# Designing a minibinder for an ECF sigma subunit

The target is an ECF-family RNA polymerase sigma subunit from Marinilabiliaceae.

Target sequence: MNDDLLIKGLKERREQAFTTLLARFRPRVVNTCFGFVRNEQDAEEVAQDVFLEVYQSIDKFNGQVPIHVWLYRLSMQKSIDFIRTKTRKKRWSGFKNFFIDNENTWQLPTDSDASSNMEQKELSELLATVISRLPERQQKAFILSRNEGLSNAEIGTILNTSESAVESLITRANKRLRELLYNYYHNRS

Starting binder: MKSDKGQHNYASVDIALQRLAKKSGSYSSEDRKELLKLRFEFYFAKIDNKNVSDVRKRVEEFKEKVS

Computed backbone of the complex, before any changes:
Amino acid sequence: MNDDLLIKGLKERREQAFTTLLARFRPRVVNTCFGFVRNEQDAEEVAQDVFLEVYQSIDKFNGQVPIHVWLYRLSMQKSIDFIRTKTRKKRWSGFKNFFIDNENTWQLPTDSDASSNMEQKELSELLATVISRLPERQQKAFILSRNEGLSNAEIGTILNTSESAVESLITRANKRLRELLYNYYHNRS
Amino acid sequence: MKSDKGQHNYASVDIALQRLAKKSGSYSSEDRKELLKLRFEFYFAKIDNKNVSDVRKRVEEFKEKVS
């Protein structure tokens, strides 16, 4: 089923069109979401929200970009919204507890269970921290570039920038990520 | 070039490694060291946009060994 027939079937709310959409794109949408949220269960939840948005908004899809470009844009948008909501809730909860007890509490929350698999947990936290510390456009470009089926020109369309700017963002992201990971690896070995 | 095979495998290998890392508290010290080495090899390959077929195969072998 080509994209034009798929879009028509989706706009007509045909069950076979939705089944085809999921079969073709669900694995790639989940993988893109995982690139951002770094948690398998959260990636599945965000991916579900992406396909719900497609179902609710397909009438507004005007075909100015290929449908897969629109899906990856939604995947990025929903993933970033999820991260911001999760981070805001976590930060506010911890911040509120801090102020409530500020007269008598000098302890920050600590990870007291890190003894048995500390190296694996440290690597997971390093990766999350390093990616989150990239400038936002470098982070987006890197994550999208590690997804199948996206060209740098298409990433440029998603990020509203040129293909050459995408190449520069990815190169800078790779250099920074490699430096931080290499330093960690050699300090541990 | 962003080959379909190499990019397709990044997320699936990453997820498999995360699942193993979550269980690694029950592994031997030697198996935890091996898993960490596999994870570094994977992430360097991902950053460099290199093929990860060999890493994926070694991850499956590791998974069978520790199951």
């Amino acid at each position: 089923m080509n994209d034009d027939l798929l879009i028509k079937g989706l706009k007509e709310r045909r069950e076979q069109a939705f089944t085809t959409l999921l079969a073709r794109f669900r694995p790639r949408v989940v993988n893109t979401c995982f690139g951002f949220v770094r948690n398998e269960q959260d990636a599945e939840e965000v991916a579900q929200d992406v396909f719900l948005e497609v179902y609710q908004s397909i009438d507004k899809f005007n075909g100015q970009v290929p449908i897969h470009v629109w899906l990856y844009r939604l995947s990025m948008q929903k993933s970033i919204d999820f991260i911001r909501t999760k981070t805001r809730k976590k930060r506010w909860s911890g911040f509120k507890n801090f102020f409530i007890d500020n007269e008598n509490t000098w302890q920050l929350p600590t990870d007291s269970d890190a003894s048995s698999n500390m190296e694996q947990k440290e690597l997971s936290e390093l990766l999350a921290t390093v990616i989150s510390r990239l400038p936002e456009r470098q982070q987006k470009a890197f994550i999208l570039s590690r997804n199948e089926g996206l060209s740098n020109a298409e990433i440029g369309t998603i990020l509203n920038t040129s293909e050459s700017a995408v190449e520069s963002l990815i190169t800078r992201a790779n250099k920074r990520l490699r430096e931080l990971l290499y330093n960690y690896y050699h300090n541990r070995s | 070039m962003k080959s379909d095979k190499g990019q397709h495998n990044y997320a699936s290998v990453d997820i498999a490694l995360q699942r193993l890392a979550k269980k690694s508290g029950s592994y031997s010290s030697e198996d935890r060291k091996e898993l960490l080495k596999l994870r570094f090899e994977f992430y360097f390959a991902k950053i460099d946009n290199k093929n990860v077929s060999d890493v994926r195969k070694r991850v499956e072998e590791f998974k069978e060994k520790v199951s």

Every structure and binding effect described here is a computational prediction, not a measurement.

## The contacts around target F34 and Q120

The first candidate, A11S/R39W, is predicted to bind worse than the starting design, our initial baseline. Binder A11 originally rests against target N31, while R39 hydrogen-bonds to target Q120 and S124 and leans on L123. The mutant cannot be placed reliably, and either change could be responsible.

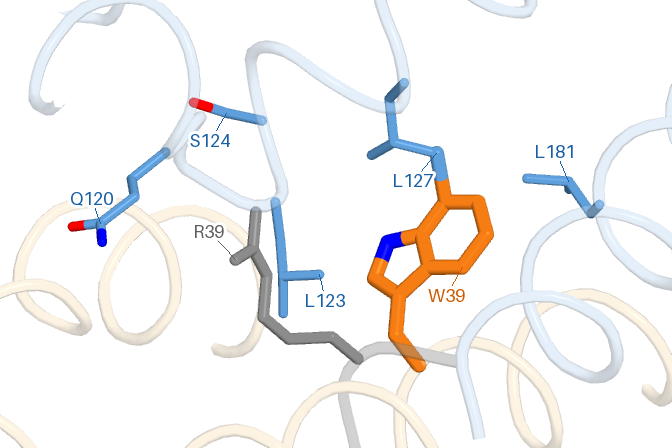
R39W beside target Q120, L123 and S124, with the old side chain gray, the new one orange and target residues blue. Each close-up shows one of several predicted models, with close polar atoms joined by dashes; the description keeps to bonds found in a majority of the models.

Q18N/L35F is predicted to be damaging, leaving the binding geometry uncertain. Binder Q18 reaches target F34 and the R38 backbone, which a shorter asparagine might miss. Phenylalanine might also fit poorly where L35 meets target Q120.

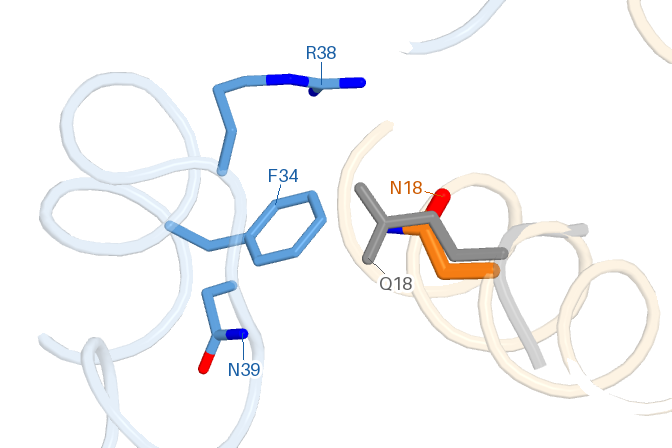
Q18N overlaid on the baseline pose, near target F34, R38 and N39.

R39M is predicted to bind better and becomes the baseline. Methionine gives up arginine's hydrogen bonds but stays against target L123. The binder shifts, bringing its A21 onto target L123 and S124. A flexible, uncharged chain plausibly suits this leucine better than arginine does.

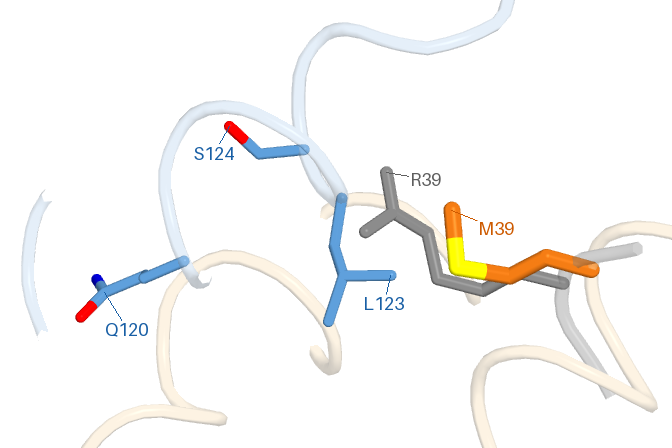
R39M with target Q120, L123 and S124.

With R32K, predicted binding is far worse. Binder R32 forms a salt bridge with target E119, and the lysine version finds no convincing placement. Since the charge is preserved, arginine's reach or broad hydrogen-bonding tip may matter.

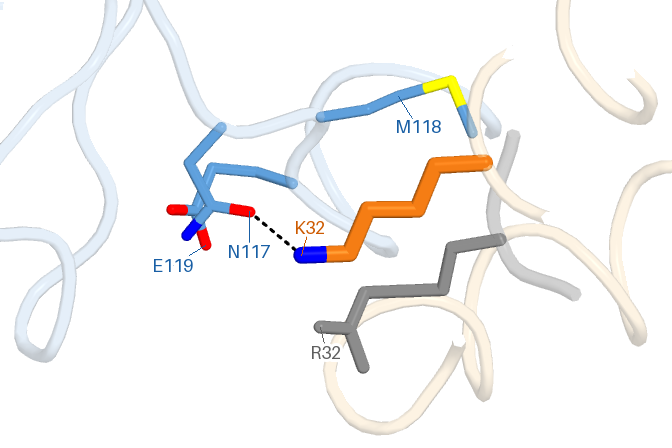
R32K near target N117, M118 and E119.

I15V/Y43W is predicted to be severely damaging and yields no dependable complex. Valine shortens a side chain lying on target F34 and E40, while tryptophan enlarges a ring set among target L126, L127 and L181. Lost contact and crowding are both possible causes.

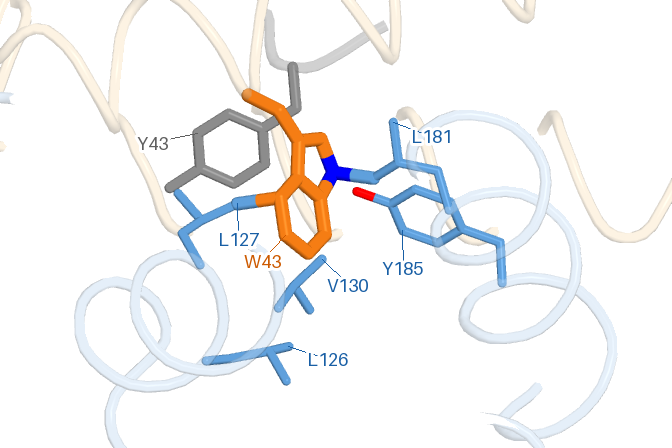
Y43W among target L126, L127 and L181.

G25D is predicted to bind much worse, with no clear docking position. The binder's glycine only grazes target Q120, so its value may lie in leaving room or permitting a particular backbone shape.

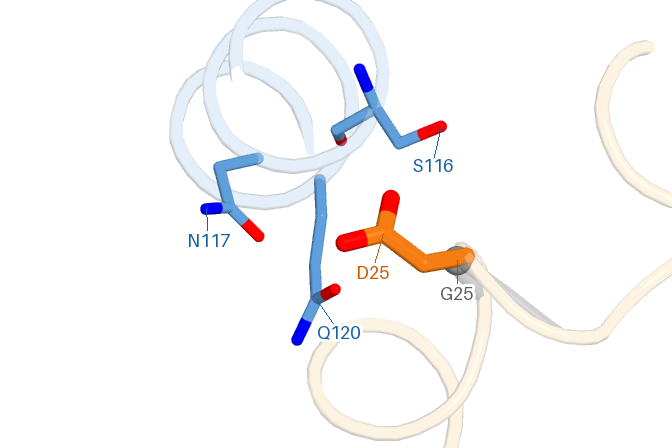
G25D overlaid on the baseline pose, near target S116, N117 and Q120.

K22E/S29E is predicted to be advantageous, and both mutations join the baseline. Binder position 22 trades a backbone hydrogen bond to target Q120 for glancing contact with R38, N39 and S124. Position 29 has no lasting contact before or after. Added negative charge might complement target R38, but the contacts do not clearly explain the gain.

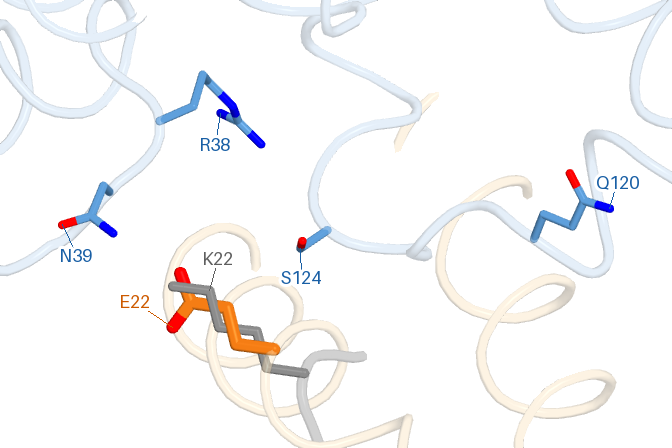
K22E with target R38, N39, Q120 and S124.

## The leucine-rich patch and its edges

The prediction for L36I/Y43F is worse binding. Binder position 36 keeps target L123 but loses M118, while the ring at 43 adds target I131 and F142 to L127 and L181. Broader hydrophobic contact at one position does not guarantee a better design.

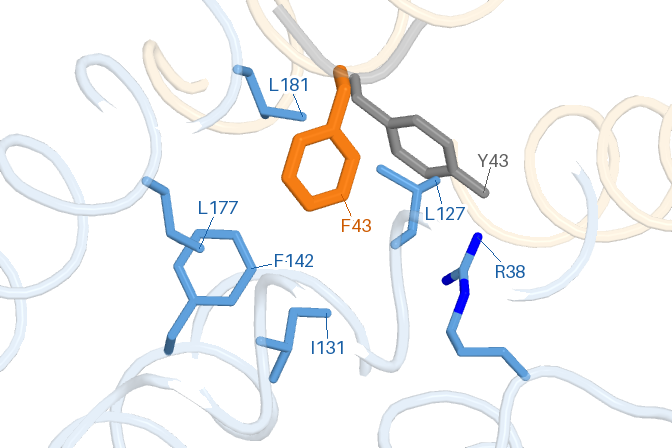
Y43F among target L127, I131, F142 and L181.

L35S/F40M is predicted to be highly damaging, and the complex is unresolved. Binder L35 only brushes target L123, whereas F40 nestles among target L126, L181, Y184 and Y185. Losing that ring is a plausible cause, although serine could also weaken the binder's helix.

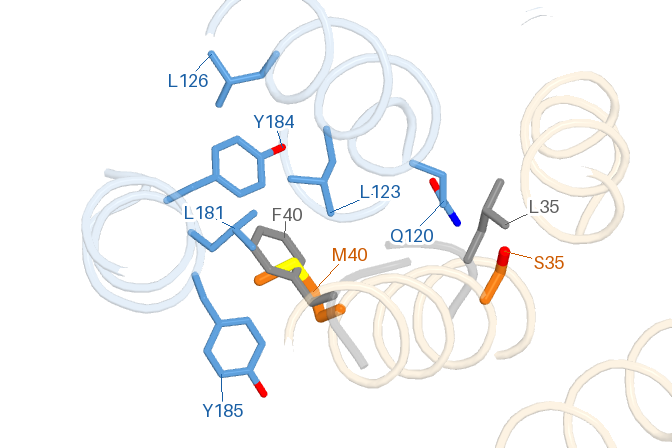
F40M and L35S with target L123, L126, L181, Y184 and Y185.

Tried on this baseline, G25D is again predicted to bind far worse, without a reliable placement. The glycine now has no steady target contact, so lost contacts cannot explain the result.

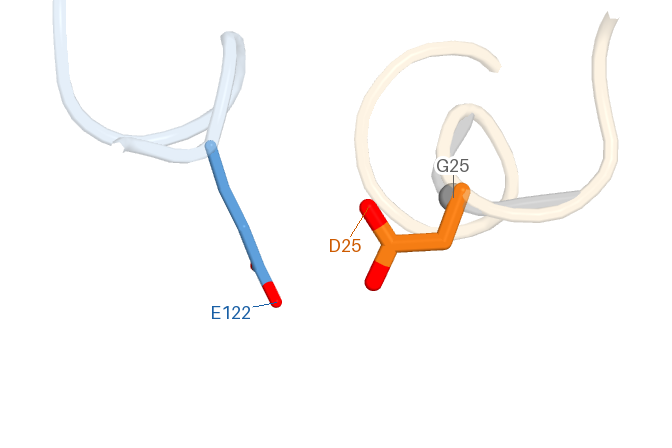
G25D overlaid on the baseline pose, near target E122.

For I15M/D48N, predicted binding is much worse and no trustworthy arrangement emerges. Methionine reshapes a side chain resting on target F34, and asparagine removes the charge that pairs with target R178. Their effects cannot be separated.

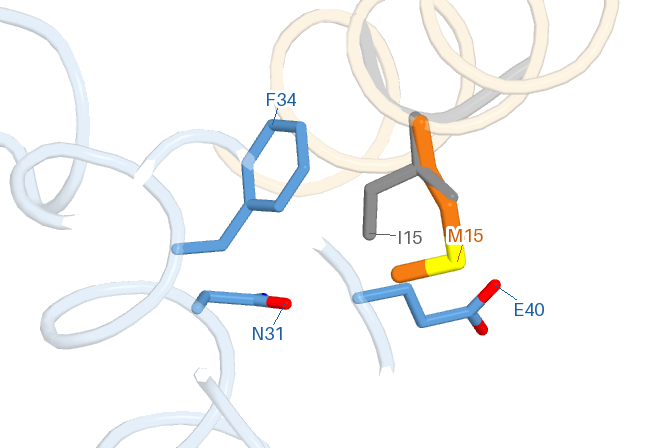
I15M overlaid on the baseline pose, near target N31, F34 and E40.

D4E/F40L is predicted to be very damaging, leaving the binder's position in doubt. Binder D4 merely skims target R28, so suspicion falls on F40, where leucine may not span the target's leucines and tyrosines as the ring does.

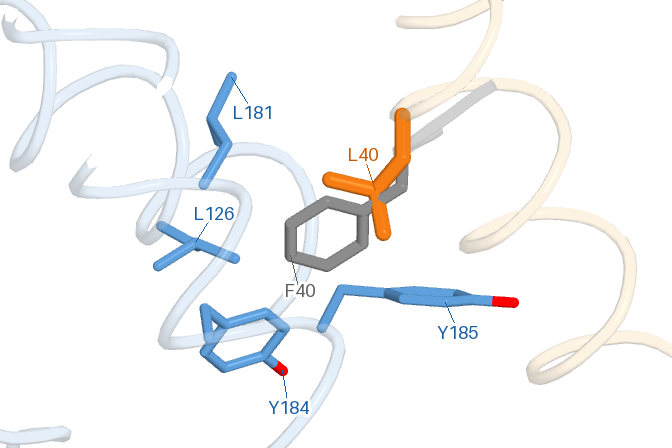
F40L among target L126, L181, Y184 and Y185.

Q18L/L36Y is predicted to bind far worse and gives no settled structure. Leucine cannot make glutamine's side-chain hydrogen bonds to the target backbone at R38 and S124. Tyrosine may also be too bulky where binder L36 meets target M118 and L123.

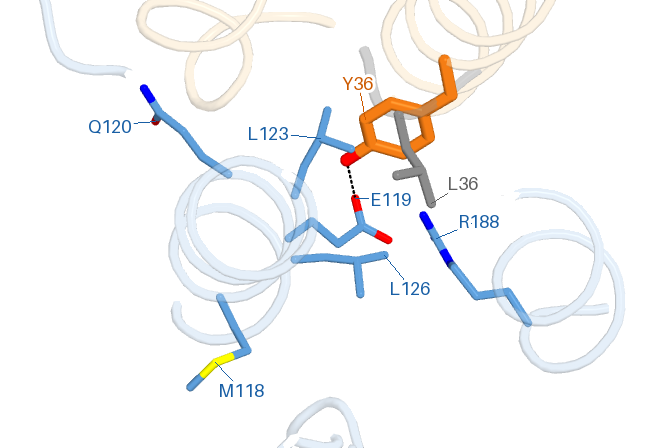
L36Y near target M118, L123 and R188.

R32H/L35A is predicted to be severely damaging, with no credible docking. Both binder residues make only faint contact with target L123 in this baseline, which does little to explain so large a loss.

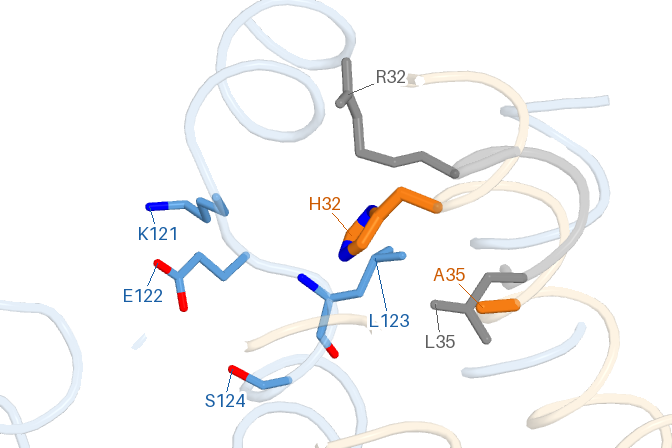
R32H and L35A overlaid on the baseline pose, near target E122 and L123.

## The flanks at target R146 and E119

K2R/K46M is predicted to bind better, and the pair is carried forward. Binder position 2 has no persistent contact either way. K46 hydrogen-bonds to target N147 but sits near the positive R38. Methionine keeps the packing and backbone hydrogen bond with target R146 and adds F142. Relieved repulsion and hydrophobic contact may explain the gain, though K46M is not tested alone. Elsewhere, binder R32 regains a salt bridge to target E119 that was lost with K22E/S29E.

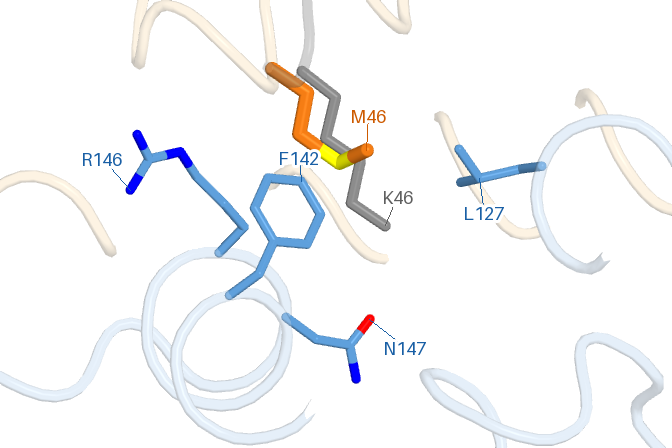
K46M with target L127, F142, R146 and N147.

R32N is predicted to be damaging. Arginine lies along target S116, E119 and L123, whereas asparagine hydrogen-bonds to Q120 in a shifted complex. The salt bridge disappears, and binder I15 and Q18 lose contacts too, suggesting that the long arginine helps set the binder's orientation.

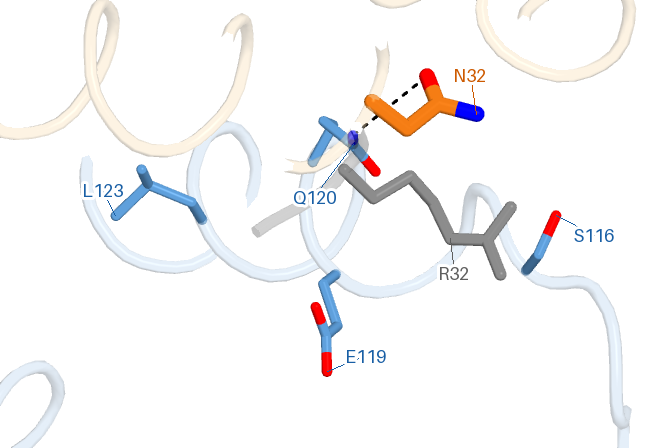
R32N with target S116, E119, Q120 and L123.

M46Y is predicted to be tolerated, with binding about unchanged, so the baseline keeps methionine. Tyrosine retains target F142 and R146 and adds L127, but binder Q18 loses contacts with target F34, R38 and S124. These changes may cancel out.

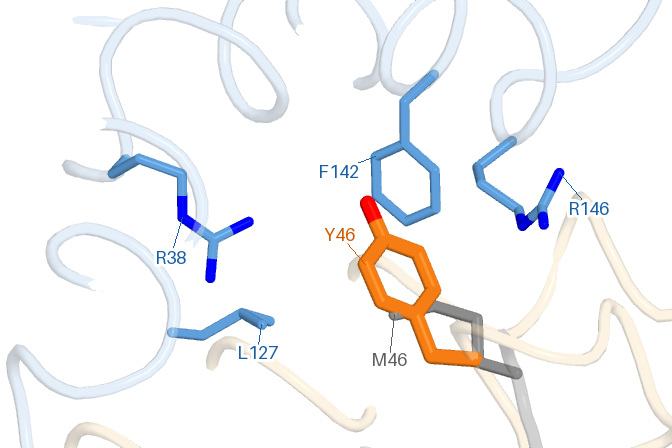
M46Y with target R38, L127, F142 and R146.

## The surface from target K121 to Y185

G25D/F40L is predicted to bind much worse. The binder shifts, and D25 forms a salt bridge with target K121. L40 touches target L123 and Y184 but loses the ring's contacts with L126, L181 and Y185. Since G25D alone was already very damaging in predictions, leucine's share is uncertain.

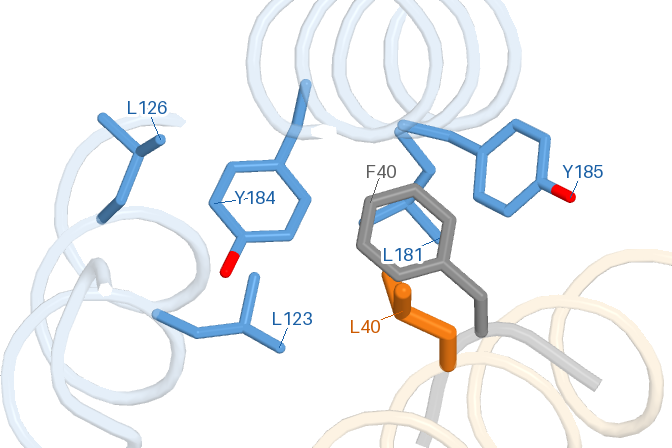
F40L with target L123, L126, L181, Y184 and Y185.

## The whole interface

The best design carries K2R/K22E/S29E/R39M/K46M and is predicted to bind far better than the start, with a confidently modelled interface.

Final binder: MRSDKGQHNYASVDIALQRLAEKSGSYSEEDRKELLKLMFEFYFAMIDNKNVSDVRKRVEEFKEKVS

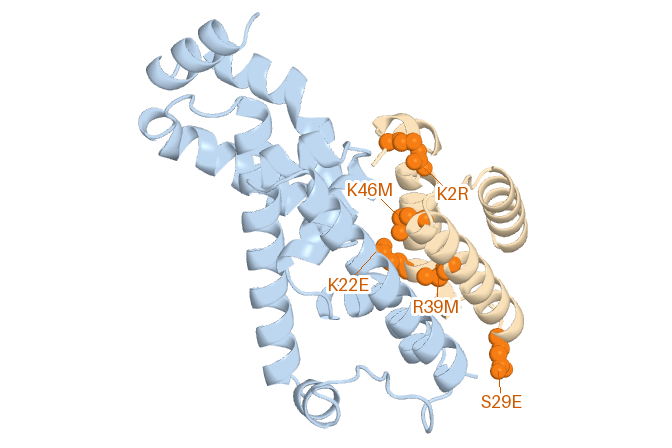
The final complex, with the target pale blue, the binder pale orange and side chains that differ from the start as orange spheres.

The predictions favor a hydrophobic face built from binder F40, Y43, F44 and I47, covering target L126, L127, L177, L181, Y184 and Y185. Beside it, they favor uncharged side chains: methionine at 39 against target L123, and methionine or tyrosine at 46 against target F142 and R146.

Around that core, the favored design pairs binder D14, R19, R32 and D48 with the opposite charges of target R38, E40, E119 and R178, respectively. Of these, only R32 is tested alone, and arginine is preferred to both lysine and asparagine. Binder I15 and Q18 cover target F34, with glutamine also hydrogen-bonding to the target backbone.

The predictions argue clearly against aspartate at binder position 25. More tentatively, because the evidence comes from paired mutations, they discourage removing the ring at 40 or replacing I15, Q18, L35, L36 or Y43.